# Tuning an Antibody Fv Against a DUF3173 Protein

The target was a small bacterial protein containing a DUF3173 domain.

Target sequence: MITVTKKDLIALGYGTSFAADIIREAKKLMISKGHTYYQSRKLDRVPREAVEELLGIRFQDGQAECTSCTPM

Its binding site was largely helical, with adjoining loops. The binder was an antibody Fv with a heavy chain (HC) and a light chain (LC).

Starting design: VH: QVQLQESGPGLVKPSETLSLTCSISGVSISDAFWSWIRQSPGKGLEWIGYIDDDEDTDYNPSLKSRLTISVDTSKNQFSLKITSVTAADTAVYYCASVDGGDPDDSEYWGQGTPVTVSS VL: EIVLTQSPATLSVSPGGRASLSCRASQSILIFLSWYQQKPGQAPRLVIYGASRLATDISPRFSGSRSGTDFNLTISRMQSGDFAVYFCQQRFGDGHTFGQGTKLEIK

Co-folded model of the target and the binder:
Amino acid sequence: MITVTKKDLIALGYGTSFAADIIREAKKLMISKGHTYYQSRKLDRVPREAVEELLGIRFQDGQAECTSCTPM
Amino acid sequence: QVQLQESGPGLVKPSETLSLTCSISGVSISDAFWSWIRQSPGKGLEWIGYIDDDEDTDYNPSLKSRLTISVDTSKNQFSLKITSVTAADTAVYYCASVDGGDPDDSEYWGQGTPVTVSS
Amino acid sequence: EIVLTQSPATLSVSPGGRASLSCRASQSILIFLSWYQQKPGQAPRLVIYGASRLATDISPRFSGSRSGTDFNLTISRMQSGDFAVYFCQQRFGDGHTFGQGTKLEIK
């Protein structure tokens, strides 16, 4: 499972504040699914699938960086 | 307890630079992300910009060419500069924390500081 | 630019009543909408984020909902401290915009 950080989202072209909001909401999504590991204050990454579910998109596989991701 | 306090000149002449500082206590500036917001009777609330713990910035596109937001970690402060000000920049200026990805963080605001741009 | 249109401009509600405030986005912003409360002479205070999540220390009498690009803030059992101006804010993509506000006043 590939994880996503705020910096990964910024590299993909998301604004800094939006990237932080995405990570926060993805953590809350994982907690709502019973994964209490994501309650950690220091955890800086979330599963890619959580971000994709939250945004309604699919990240392109094999891309090191995406400057224009298309919502799915 | 986290507290934010804006400081800077309340009066700025047209064409000069508006310069404000936000002093932070109760949390390290490295543990959160930070923003500036302003409010005026004509434009209501307007987001100015954002700076994270790595000093990456995100600016309001309408102001971007005139803005600088920066951090002074040693003083636990961050700052706002707006160049070439006009009367349209007259507002109450707020600094605020932005959650750095911790789902339990609160959003904290300063009390606001009025800035008037006038000859 | 994403425009947020709030309605109504002013809403009058009796104490103990129920208020419903609307915010419509000009395009999809998914769930990335916040609601703020502002009383005279004070900074705005976050009450709802992520369209429906209650902010820290905010009464559960506040709730938020989303249907597509239409967002609502509901306040049940109105108390004296709830009469204020309410703003929605989007944090989707670049730029953040606020709605123009809804003034919630005593009927």

Residues are numbered sequentially along each chain, not by an antibody scheme. The target's site included charged residues (K6, K7, D21, R24, E25, K28, R41, K42), a small polar stretch (G15, T16, S17) and hydrophobic residues (F18, I22, L54, L55).

Every structure and outcome here came from computational prediction rather than an assay. Each step was compared with the working design, the best so far, and its mutations were kept only if they improved on it.

## Step 1: LC L54->R

LC L54->R, in CDR-L2, left predicted affinity essentially unchanged. Neither side chain made lasting contact with the target, so the added charge had no apparent partner.

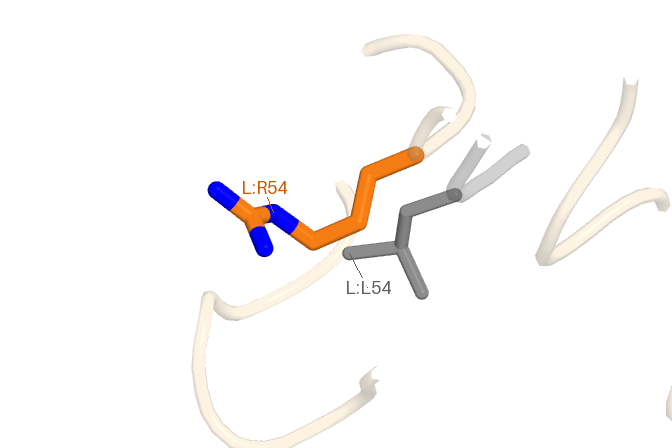
LC L54->R, with no target residue near enough to draw; in close-ups, old side chains are gray, new ones orange and target residues blue. In every panel, a dashed line is a polar contact in that particular model; some don't hold up in repeat predictions, and the text doesn't count them.

## Step 2: LC R91->K, F92->H and G93->A

With LC R91->K, F92->H and G93->A in CDR-L3, computed binding went down. R91 had formed a salt bridge with target D21, while F92 lay against target F18 and G93 grazed it. The variant could not be placed reliably, and no single mutation could be blamed.

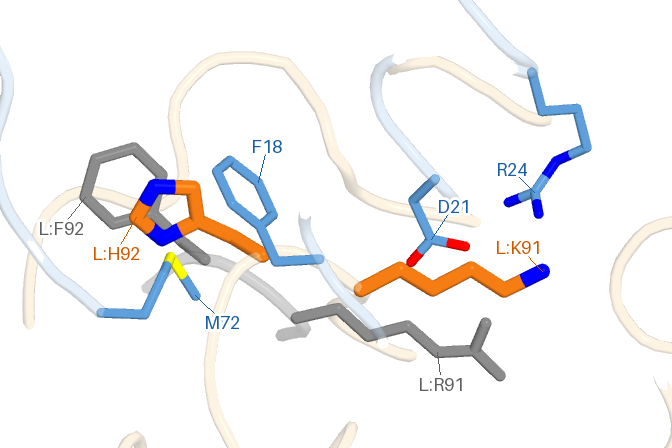
LC R91->K and F92->H with target F18, D21 and R24.

## Step 3: HC D58->Q

Predicted affinity fell sharply with HC D58->Q in CDR-H2. The aspartate had only brushed target G15, T16 and S17, yet the variant's placement became uncertain. Such light contact did not explain the loss, though a longer, neutral side chain may have fitted poorly.

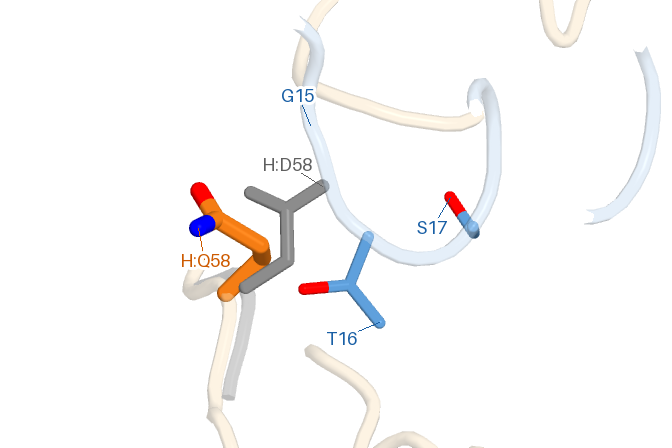
HC D58->Q, overlaid on the earlier pose, with target G15, T16 and S17.

## Step 4: HC P103->I, HC D105->S and LC L30->G

Combining HC P103->I, HC D105->S and LC L30->G lowered computed binding. P103 had met target K28, D105 had paired with target R41, and L30 had touched target L55. Losing a charge pair or a hydrophobic contact could have mattered, but no dependable complex emerged to show which.

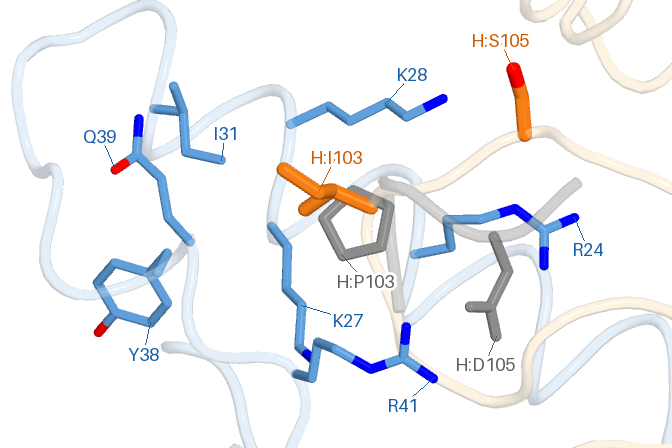
HC P103->I and D105->S with target K28, Q39 and R41.

## Step 5: HC F33->D

HC F33->D, in CDR-H1, raised predicted affinity and entered the working design. The ring had rested against target K6 and A20, whereas the aspartate only skimmed target A20 and R24. An acid plausibly suited the nearby positive charges better, although the contacts alone did not explain the gain: LC R91 even lost its salt bridge with target D21 in this model.

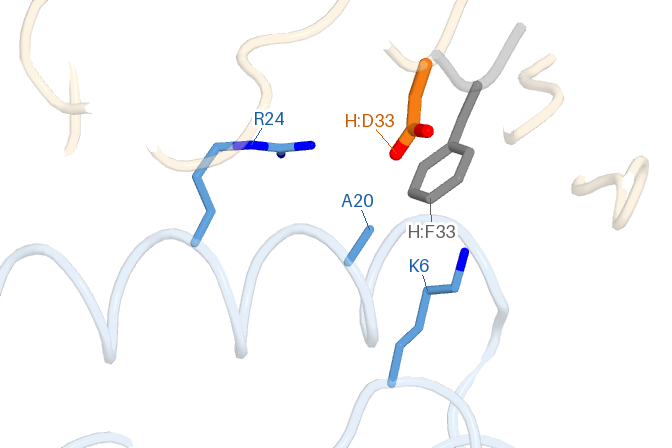
HC F33->D with target K6, A20 and R24.

## Step 6: HC G101->S

Computed binding held steady after HC G101->S in CDR-H3. Glycine had lain at the fringe of target R24, K27 and Y38. Serine hydrogen-bonded to target K27 through its backbone, an interaction that needed no new side chain.

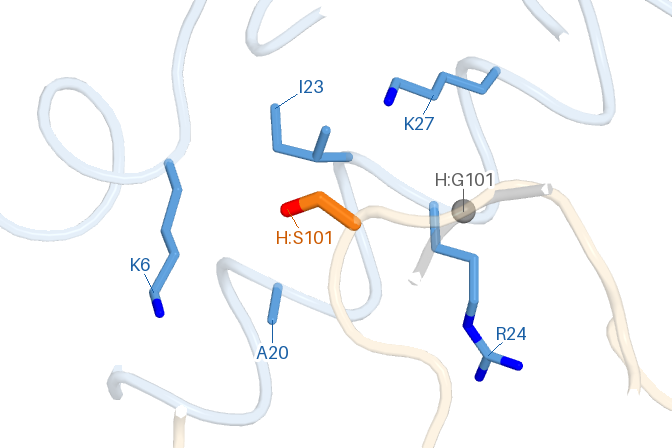
HC G101->S with target R24 and K27.

## Step 7: HC D58->H

HC D58->H sent computed binding steeply down. In the working design, D58 now nestled against target T16 and S17 and hydrogen-bonded to S17, including its backbone. The histidine variant had no trustworthy placement, suggesting that a bulkier ring could not replace the compact carboxylate.

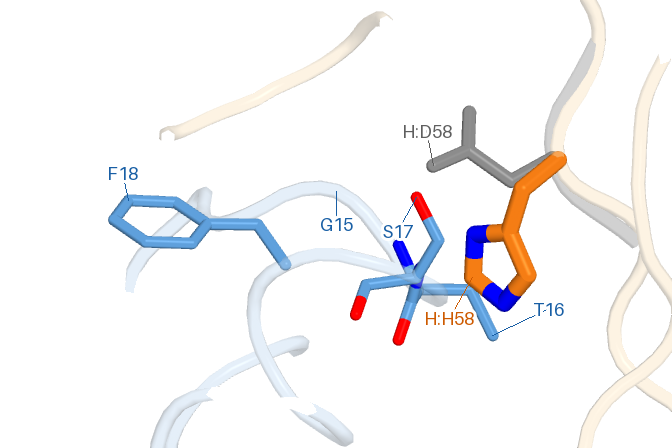
HC D58->H, overlaid on the earlier pose, with target T16 and S17.

## Step 8: HC P103->V

With HC P103->V in CDR-H3, predicted affinity rose, and the valine was kept. Proline had contacted target K28 and I31; valine met target Q39 instead, and LC Y49 shifted from target K28 to R24. Removing proline's backbone constraint may have let the loop settle differently. Isoleucine had been tried only alongside other mutations, so it offered no clean comparison.

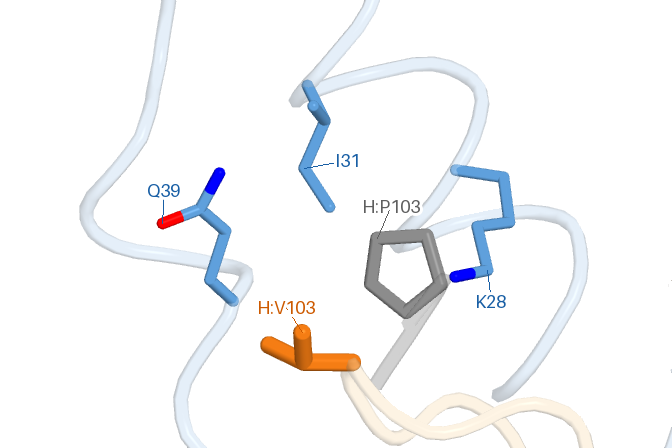
HC P103->V with target K28, I31 and Q39.

## Step 9: LC I29->V

LC I29->V made no real difference to predicted affinity. This CDR-L1 position had no consistent target contact before or after the loss of a methyl group.

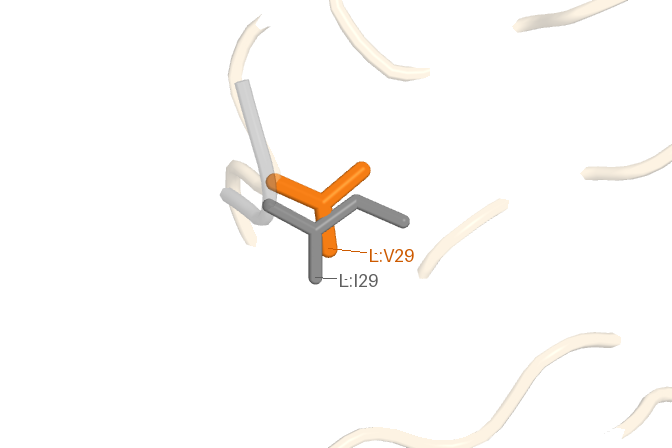
LC I29->V, with no target residue near enough to draw.

## Step 10: HC D33->T, HC D58->Y and LC R53->F

Together, HC D33->T, HC D58->Y and LC R53->F caused a large fall in predicted affinity. By now D33 formed a salt bridge with target K6, D58 hydrogen-bonded to target T16 and S17, and R53 paired with target E25. All these charges disappeared, and the binding mode became uncertain. The earlier substitutions made position 58 a suspect, but its share was not isolated.

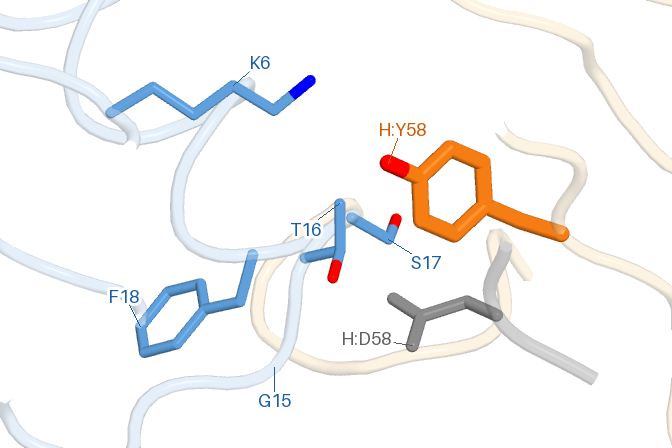
HC D58->Y with target G15, T16 and S17.

## Step 11: HC D58->G

Computed binding went down with HC D58->G. The complex still formed in the model, but glycine lost the hydrogen bonds to target T16 and S17. The penalty was milder than with glutamine or histidine, suggesting that removing the carboxylate was costly and that a larger replacement added crowding.

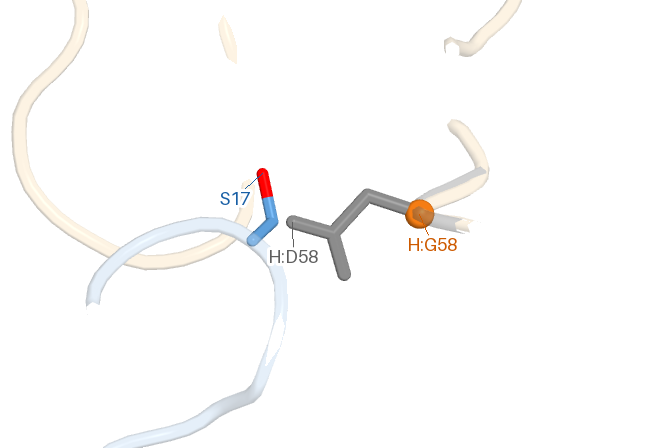
HC D58->G beside target S17, with the old binder overlaid on the new pose.

## Step 12: HC D56->E

HC D56->E, in CDR-H2, left computed binding about level. Aspartate had grazed target I10 and T16, and glutamate grazed only T16. This peripheral position apparently accommodated either acid.

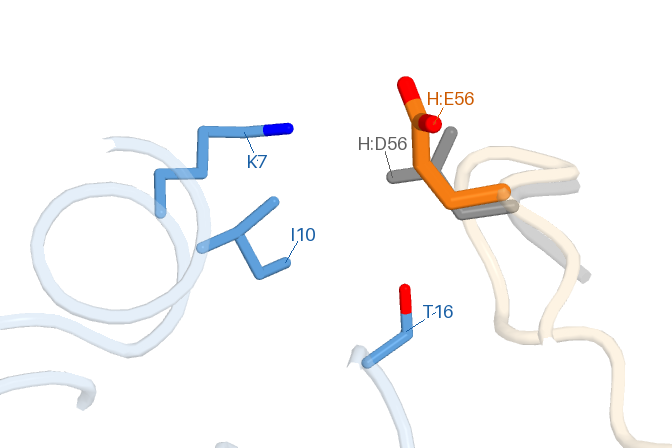
HC D56->E with target K7, I10 and T16.

## Step 13: HC D31->E

Predicted affinity hardly moved with HC D31->E in CDR-H1. The charge was preserved, and neither residue engaged the target consistently.

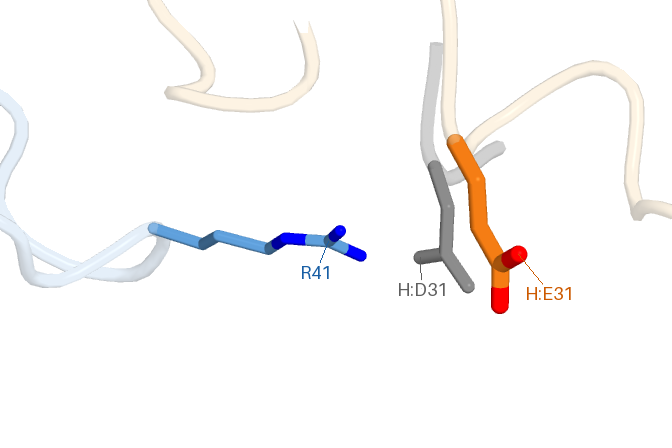
HC D31->E with target R41.

## Step 14: HC E55->G, LC D94->Y and LC H96->S

HC E55->G, LC D94->Y and LC H96->S together pushed computed binding up, and all were carried forward. HC position 55 stayed clear of the target. In CDR-L3, Y94 reached target G15, which the aspartate had not, while S96 gave up histidine's hydrogen bond to target S17. Elsewhere, HC D31 and D102 gained salt bridges with target K42 and K27, respectively. A ring can lie close against glycine's exposed backbone, but the credit belonged to the set.

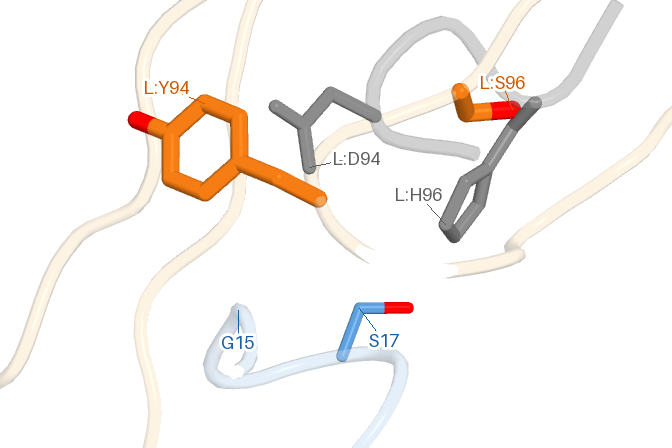
LC D94->Y and H96->S with target G15 and S17.

## Step 15: HC D102->M, LC F32->N and LC Y49->H

Predicted affinity dropped steeply under HC D102->M, LC F32->N and LC Y49->H. D102 had paired with target K27, F32 had covered target F18, I22, L54 and L55, and the framework residue Y49 had lain along target R24 and K28. No reliable arrangement remained. Polar asparagine seemed ill suited to that hydrophobic patch, though any of the mutations could have contributed.

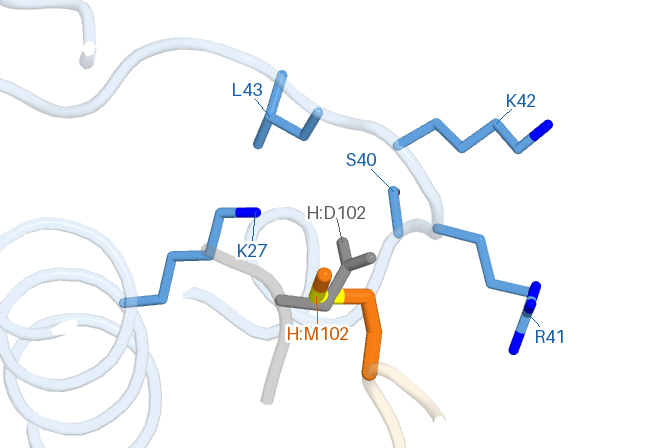
HC D102->M, overlaid on the earlier pose, with target K27, R41 and K42.

## Step 16: HC Y50->E

After HC Y50->E in CDR-H2, predicted affinity rose, and the mutation joined the working design. Tyrosine had simply leaned against target T16 and S17. Glutamate kept that contact and added hydrogen bonds to their backbone and to the S17 side chain. Backbone NH groups at the start of a helix often welcome a carboxylate, which probably helped here. Nearby, HC D53 gained a salt bridge with target K7, while several other salt bridges were lost.

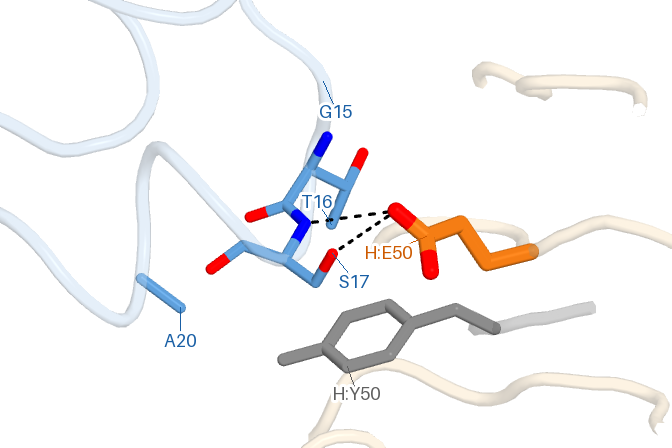
HC Y50->E with target G15, T16 and S17.

## Step 17: LC F92->S

LC F92->S brought computed binding far down. The phenylalanine had rested against target F18, and with serine the complex could not be modelled with confidence. A small polar group presumably could not replace that aromatic contact, which may also have mattered in step 2.

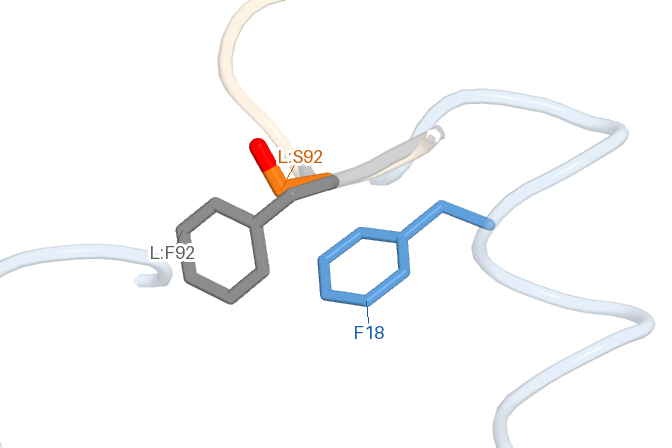
LC F92->S with target F18.

## Step 18: LC R91->Y

With LC R91->Y, predicted affinity fell heavily. Arginine had touched target S17 and paired with target D21, despite lying near the like-charged target R24. Tyrosine only skimmed target F18 and D21, the binder shifted, and HC E50 lost its hold on target T16. The long, positive side chain probably helped keep the interface aligned.

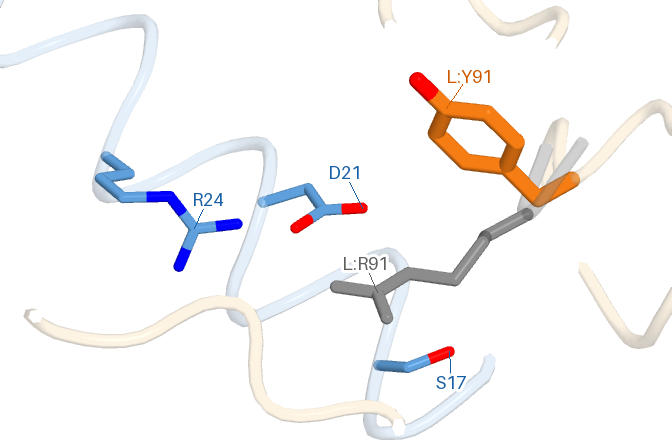
LC R91->Y with target S17, D21 and R24.

## What the target wants from a binder

The best design was the one from step 16, carrying HC F33->D, Y50->E, E55->G and P103->V with LC D94->Y and H96->S. Its predicted affinity was far above that of the start, and its interface was modelled with confidence.

Final design: VH: QVQLQESGPGLVKPSETLSLTCSISGVSISDADWSWIRQSPGKGLEWIGEIDDDGDTDYNPSLKSRLTISVDTSKNQFSLKITSVTAADTAVYYCASVDGGDVDDSEYWGQGTPVTVSS VL: EIVLTQSPATLSVSPGGRASLSCRASQSILIFLSWYQQKPGQAPRLVIYGASRLATDISPRFSGSRSGTDFNLTISRMQSGDFAVYFCQQRFGYGSTFGQGTKLEIK

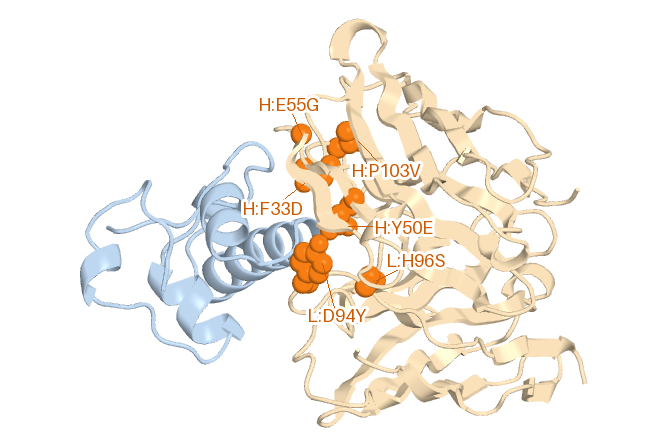
The final complex, with the target pale blue, the binder pale orange and side chains that differ from the start as orange spheres.

The predictions favored carboxylates at HC 50 and 58, hydrogen-bonding to the target's T16 and S17 stretch. They also favored aspartate at HC 33, facing target K6, and valine over proline at HC 103. In the final model, HC D53 and D54 met target K6 and K7, while HC D102 and D105 met target K28, R41 and K42, though these acids were not tested singly.

On the light chain, the predictions favored phenylalanine at LC 92 against target F18 and arginine at LC 91 opposite target D21. LC F32 covered the hydrophobic patch, LC Y49 lay along target R24 and K28, and LC R53 paired with target E25; evidence for keeping these came only from combined mutations.

The changes to avoid, by these predictions, were replacing HC D58, especially with something larger, putting a small polar residue at LC 92, and trading LC R91 for an aromatic ring. Conservative swaps at the interface's edge offered little.